The starting design is a 116-residue nanobody against ZapA, a bacterial cell division protein. It lies against a helical surface, using all three CDR loops and a little framework.

Target: MNESVNNPVAIEIQIYGQTFKLRAPAHEHDRIRKAAKIVDDTMREVKSAQTTIDSCRLAIQSAFLIALDLLTLKDDIHAEAGLTEEVKRRVDNLTKKIEEFLSSQ

Starting design: EVQLVESGGGLVQAGGSLRLSCAASGSIRGIRFMGWYRQAPGKQRVVVASILGFGSTGYSNSVKGRFTISRDNAKNTVYLQMNSLKPEDTAVYYCWLKLLNRPDYWGQGTQVTVSS

The two are predicted to dock like this:
Amino acid sequence: MNESVNNPVAIEIQIYGQTFKLRAPAHEHDRIRKAAKIVDDTMREVKSAQTTIDSCRLAIQSAFLIALDLLTLKDDIHAEAGLTEEVKRRVDNLTKKIEEFLSSQ
Amino acid sequence: EVQLVESGGGLVQAGGSLRLSCAASGSIRGIRFMGWYRQAPGKQRVVVASILGFGSTGYSNSVKGRFTISRDNAKNTVYLQMNSLKPEDTAVYYCWLKLLNRPDYWGQGTQVTVSS
């Protein structure tokens, strides 16, 4: 693996009409653009719902909504892990019951 | 899925009051916005009042001081109290719900008619 994988390369993004010039490895650029889109979409949604909101409050409320999204997704991941563990426990219990039945014959 | 059931529209004289209700049912998780839009004849649907998932409220300039949005989290219900109604408030009022990573949900609309 050569230095070109980790070499910072210029990338330009726009968020709510503001231009940002960054440097990051090329393989990170798609993720950076996706993050910028999430913020831009959220800001446009808040502005559409609250047309008289000022720019400072717009940015703050948008950041808060994104933080709530993060917490919601974190909760979903924990719930899926709990369901997976419960399924494993139920399969193990069933296996033991089958083994007990077979050995009693 | 999510379903929105609106109620409370009707005919009222100018200066009167109405209270709209919208009950949301189904898989409700990650509420980003709840609110009310309206569409007057021949005009675009526009926001009237909104409440963010964390409780912050917003109003259009035309209804500030006259309309109040509120929410009952236990019932997943949003209300619009409309006071000092004017003929200009005549429109179809739509309930609106935005959930995390889901398309927008809209009610069927309820007609509000304010006579002079």

Residues are numbered sequentially along each chain, not by an antibody scheme. Every structure and every effect on binding here is computed, not measured. Each variant is built on and compared with the current lead, the best design so far, and mutations are always in the binder.

## Position 50

Q: In CDR2, Ser50 rests on the target's Ala49 and hydrogen-bonds to its backbone. With Ser50Leu, would the predicted complex be more or less stable?

A: Less stable. The model cannot place this variant reliably. Leucine has no hydroxyl for that bond and may be too bulky.

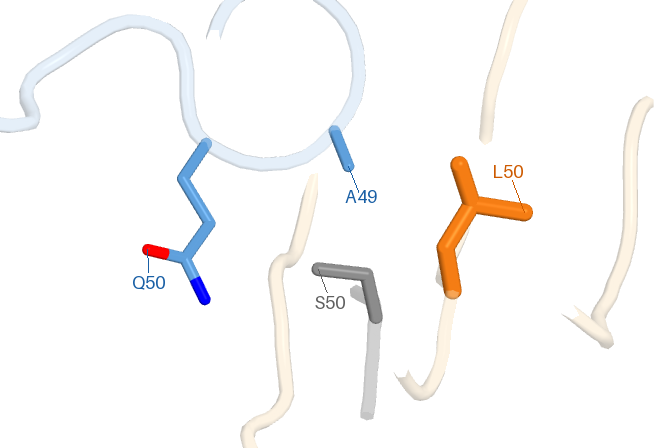
Ser50Leu beside the target's Ala49 and Gln50, with the old side chain gray, the new one orange and target residues blue. Dashes in these pictures mark polar contacts in a single prediction; the text goes by what most predictions agree on, which may be fewer bonds.

## Position 33

Q: Phe33 in CDR1 packs against the target's Glu45, Val46, Ala49 and Leu65. Does Phe33Asn compromise predicted binding?

A: Yes, and no dependable binding mode emerges. Small, polar asparagine probably cannot cover this largely nonpolar patch.

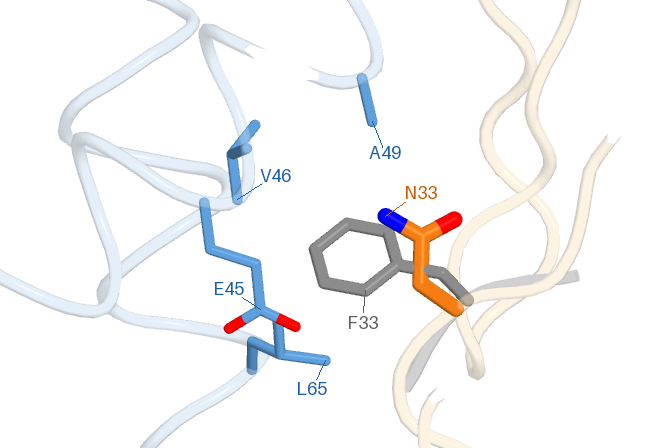
Phe33Asn with the target's Glu45, Val46, Ala49 and Leu65.

## Position 54

Q: Phe54 in CDR2 lies against the target's Gln61, Phe64, Leu65 and Leu68. True or false: Phe54Tyr changes predicted binding very little.

A: True. Tyrosine keeps the three hydrophobic contacts and hydrogen-bonds to Gln61, which may merely replace a bond to water.

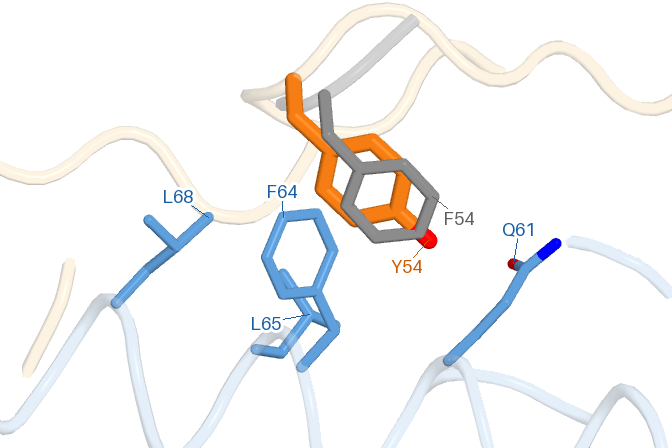
Phe54Tyr with the target's Gln61, Phe64, Leu65 and Leu68.

## Position 100

Q: Leu100 in CDR3 packs against the target's Asp69, Thr72 and Leu73. Is predicted binding tighter, looser or the same with Leu100Ile?

A: The same. Isoleucine loses Thr72 but keeps the other two, while the binder's Arg29 settles against the target's Asp76. A similar hydrophobic side chain seems to suffice.

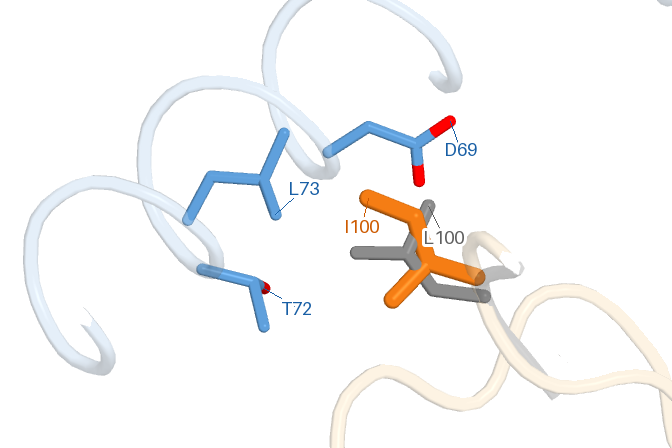
Leu100Ile with the target's Asp69, Thr72 and Leu73.

## Positions 50 and 100

Q: Ser50 bonds to the target's Ala49, and Leu100 covers its Asp69, Thr72 and Leu73. True or false: Ser50Ala + Leu100Asp would boost predicted affinity.

A: False; it goes down, and the docking becomes uncertain. Losing the hydroxyl or placing a negative charge beside Asp69 could each hurt, and this variant cannot separate them.

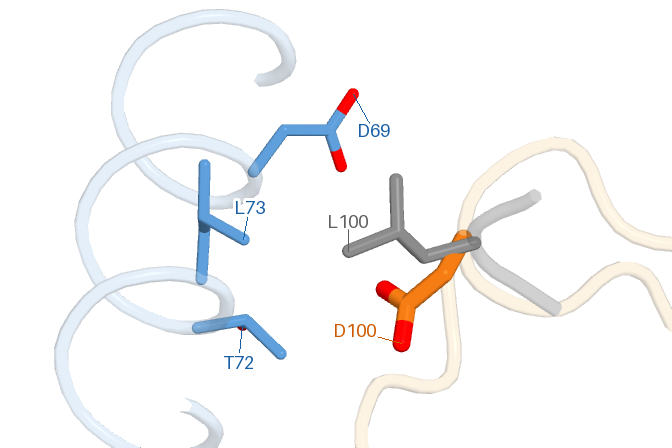
Leu100Asp with the target's Asp69, Thr72 and Leu73.

## Position 30

Q: Gly30 in CDR1 only grazes the target's Thr72. With Gly30Trp, is modelled binding tightened or loosened?

A: Seemingly neither. Tryptophan packs against the target's Leu68 and Thr72 and hydrogen-bonds to Asp69, yet these added contacts bring no clear gain. The starting design remains the current lead.

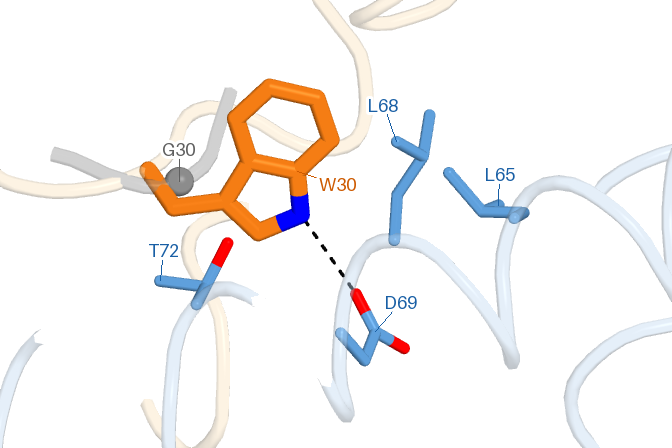
Gly30Trp with the target's Leu65, Leu68, Asp69 and Thr72.

## Positions 56 and 57

Q: In CDR2, Ser56 hydrogen-bonds to the target's Gln61, and Thr57 brushes its Gln50. Would Ser56Met + Thr57Pro make the predicted complex more or less stable?

A: More stable, so this becomes the current lead. Met56 packs against the target's Gln61 and Phe64 and makes a backbone hydrogen bond to Gln50, which Pro57 only skims.

Nearby, the binder's Ser50 gains a bond to Gln50, and Leu52 trades Gln50 for the target's Val46 and Phe64. The binder's Phe54 loses Gln61, and Arg32 loses its bond to the target's Thr42. Added hydrophobic packing and a stiffer loop may both help, but neither mutation is tested alone.

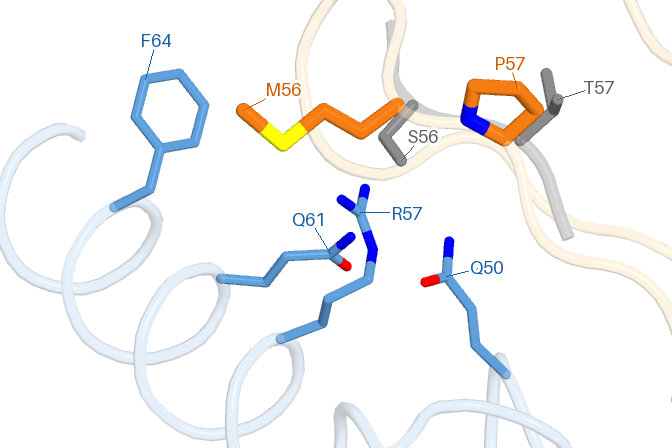
Ser56Met + Thr57Pro with the target's Gln50, Arg57, Gln61 and Phe64.

## Position 57

Q: The binder's Pro57 has only a glancing contact with the target's Gln50. Does Pro57Arg compromise predicted binding?

A: Yes. Arginine makes no more contact, and the binder's Lys64 loses a hydrogen bond to the target's Thr52. Proline may be holding the loop in shape, or the added charge may be unwelcome.

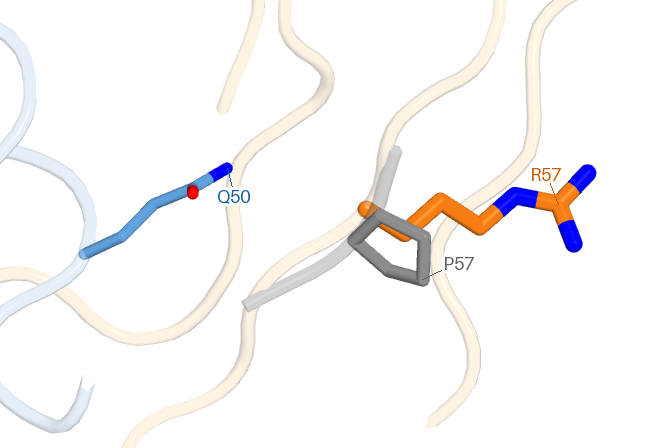
Pro57Arg with the target's Gln50.

## Position 52

Q: Leu52 in CDR2 nestles among the target's Val46, Gln61, Phe64 and Leu65. True or false: Leu52Phe changes predicted binding very little.

A: False; it deteriorates, and the model finds no convincing fit. The site probably has too little room for a rigid ring.

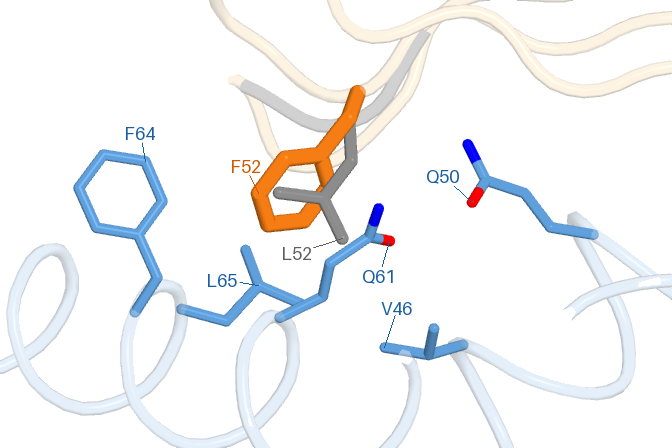
Leu52Phe with the target's Val46, Gln50, Gln61, Phe64 and Leu65.

## Position 29

Q: Arg29 in CDR1 forms a salt bridge with the target's Asp76. Is predicted binding tighter, looser or the same with Arg29Lys?

A: The same. Lysine keeps the bridge, apparently an even exchange. The binder's Lys64 and Lys98 lose contacts with the target's Thr52 and Glu45, respectively, at no evident cost.

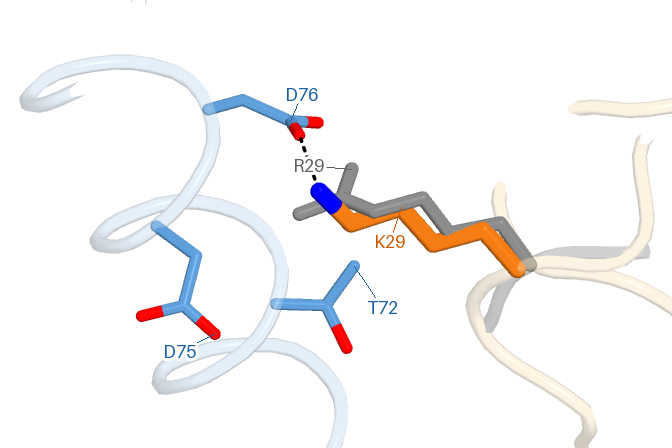
Arg29Lys with the target's Thr72, Asp75 and Asp76.

## Position 29 again

Q: The current lead still pairs Arg29 with the target's Asp76. True or false: Arg29His would boost predicted affinity.

A: True, and it is carried forward. Histidine hydrogen-bonds to Asp76 and packs against the target's Thr72, while the binder's Arg32 gains packing on Asp69. The same Lys64 and Lys98 contacts disappear. A compact polar ring may suit this spot better than a long charged chain.

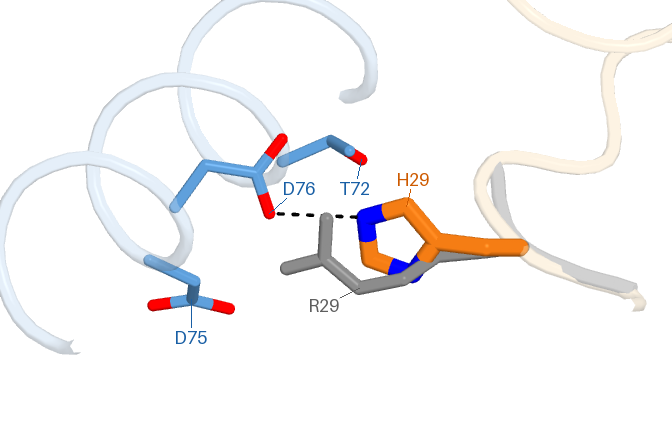
Arg29His with the target's Thr72, Asp75 and Asp76.

## Position 32

Q: Arg32 in CDR1 forms salt bridges with the target's Glu45 and Asp69 and packs against Leu65 and Asp69. With Arg32Thr, is modelled binding tightened or loosened?

A: Greatly loosened, by the look of it, with no trustworthy placement. Threonine presumably lacks the charge and reach to engage both acids.

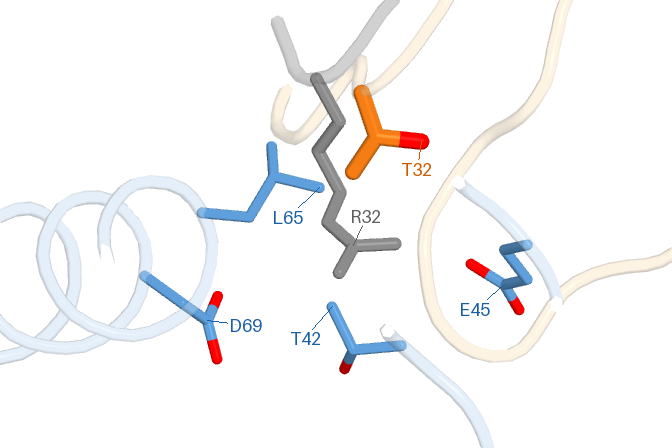
Arg32Thr with the target's Thr42, Glu45, Leu65 and Asp69.

## Position 58

Q: Gly58 in CDR2 makes slight contact with the target's Gln50. With Gly58Tyr, would the predicted complex be more or less stable?

A: Far less stable, and the model settles on no firm arrangement. The ring may crowd the target, or the backbone may need glycine's flexibility.

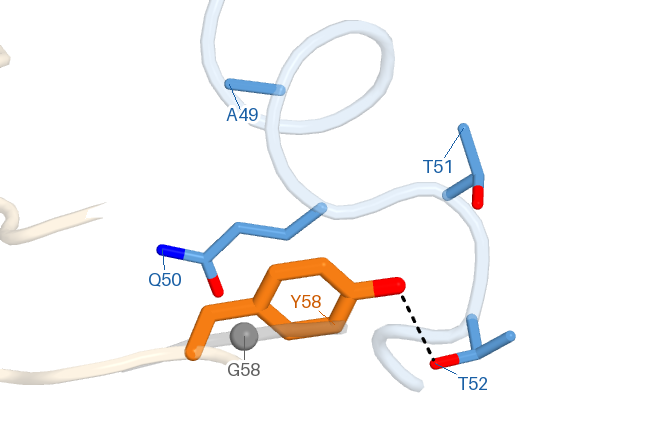
Gly58Tyr with the target's Ala49, Gln50, Thr51 and Thr52.

## Position 51

Q: Ile51 in CDR2 hardly reaches the target's Gln50. Does Ile51Leu compromise predicted binding?

A: No, it strengthens it, giving a new current lead. Leucine's contact is just as faint, so the interface does not explain the gain.

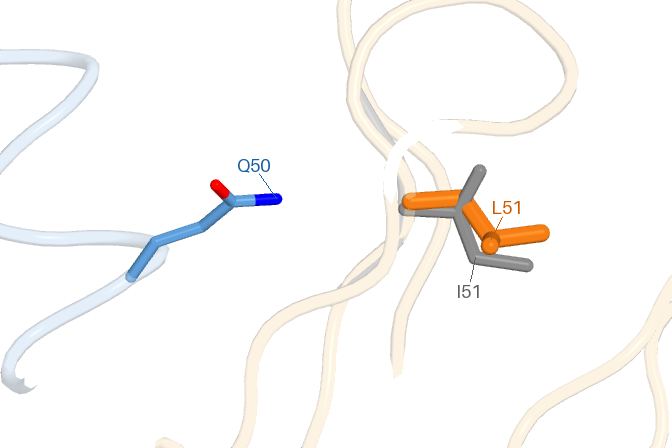
Ile51Leu with the target's Gln50.

## Position 54 again

Q: In the current lead, Phe54 no longer holds a consistent contact with the target. True or false: Phe54Met changes predicted binding very little.

A: False; it improves, and the mutation is kept. Methionine has no lasting contact either. The binder's Leu52 regains the target's Gln50, Tyr59 shifts its backbone hydrogen bond from the target's Thr52 to Thr51, and the binder's Asn61 leaves Thr52. The benefit may come indirectly, from CDR2 resettling.

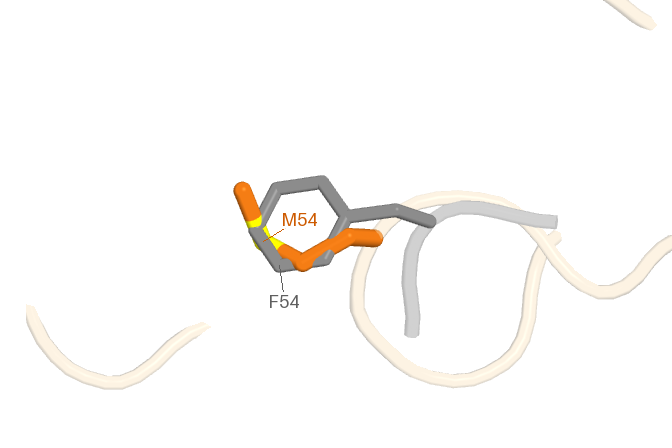
Phe54Met, with no target residue close enough to be drawn.

## Position 100 again

Q: Leu100 still covers the target's Asp69, Thr72 and Leu73. Is predicted binding tighter, looser or the same with Leu100Gly?

A: Looser. Glycine only grazes Asp69, and the lost packing is the likely cause. The binder's Arg32 trades packing on Asp69 for a bond to the target's Thr42. Its Lys98 touches the target's Glu45 again, but its Asp104 also nears that like charge.

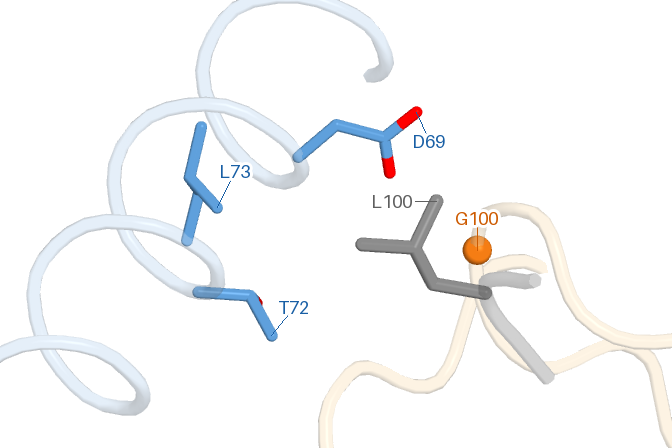
Leu100Gly with the target's Asp69, Thr72 and Leu73.

## Position 100 revisited

Q: The current lead retains Leu100 against the target's Asp69, Thr72 and Leu73. True or false: Leu100Gln would boost predicted affinity.

A: False; it goes down. Glutamine touches Asp69 and Thr72 and hydrogen-bonds to the Asp69 backbone, but loses Leu73. Since isoleucine keeps Leu73 and is tolerated, that hydrophobic contact seems the one to preserve.

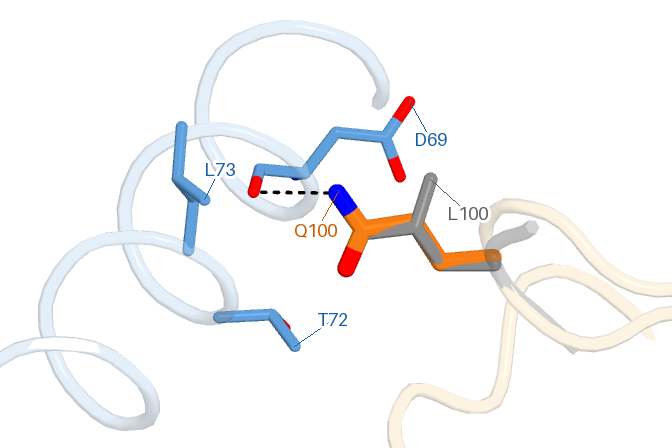
Leu100Gln with the target's Asp69, Thr72 and Leu73.

## What ZapA wants from a binder

The best design carries Arg29His + Ile51Leu + Phe54Met + Ser56Met + Thr57Pro. It is predicted to bind far better than the start, with a confidently modelled interface.

Final design: EVQLVESGGGLVQAGGSLRLSCAASGSIHGIRFMGWYRQAPGKQRVVVASLLGMGMPGYSNSVKGRFTISRDNAKNTVYLQMNSLKPEDTAVYYCWLKLLNRPDYWGQGTQVTVSS

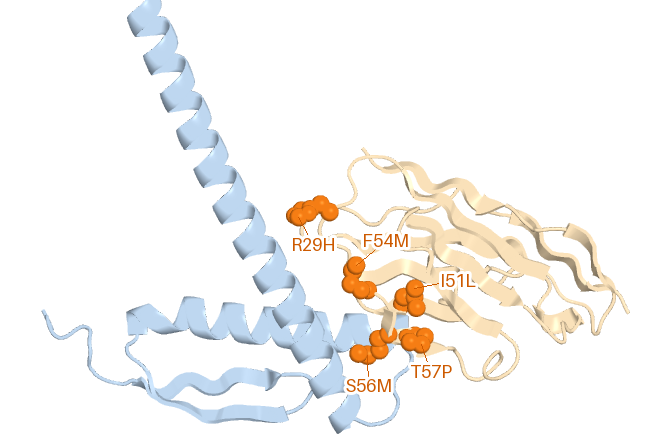
The final complex, with the target pale blue, the binder pale orange and side chains that differ from the start as orange spheres.

The predictions favor a long, positive side chain at binder position 32, spanning the target's Glu45 and Asp69, and histidine at 29, beside Thr72 and Asp76. They favor hydrophobic cover from Phe33, Leu52 and Met56 over the target's Val46, Ala49, Phe64 and Leu65, with leucine or isoleucine at 100 reaching Leu73.

Around the target's Ala49 and Gln50, they favor a small hydrogen-bonding serine at binder position 50 and glycine at 58, with the binder's Val47 and Trp96 also resting on Ala49. Leu51, Met54 and Pro57 are favored despite little direct contact, perhaps for shaping CDR2.

They disfavor added bulk at binder positions 50, 52 and 58, small polar residues at 32 and 33, arginine at 57, and glycine or glutamine at 100.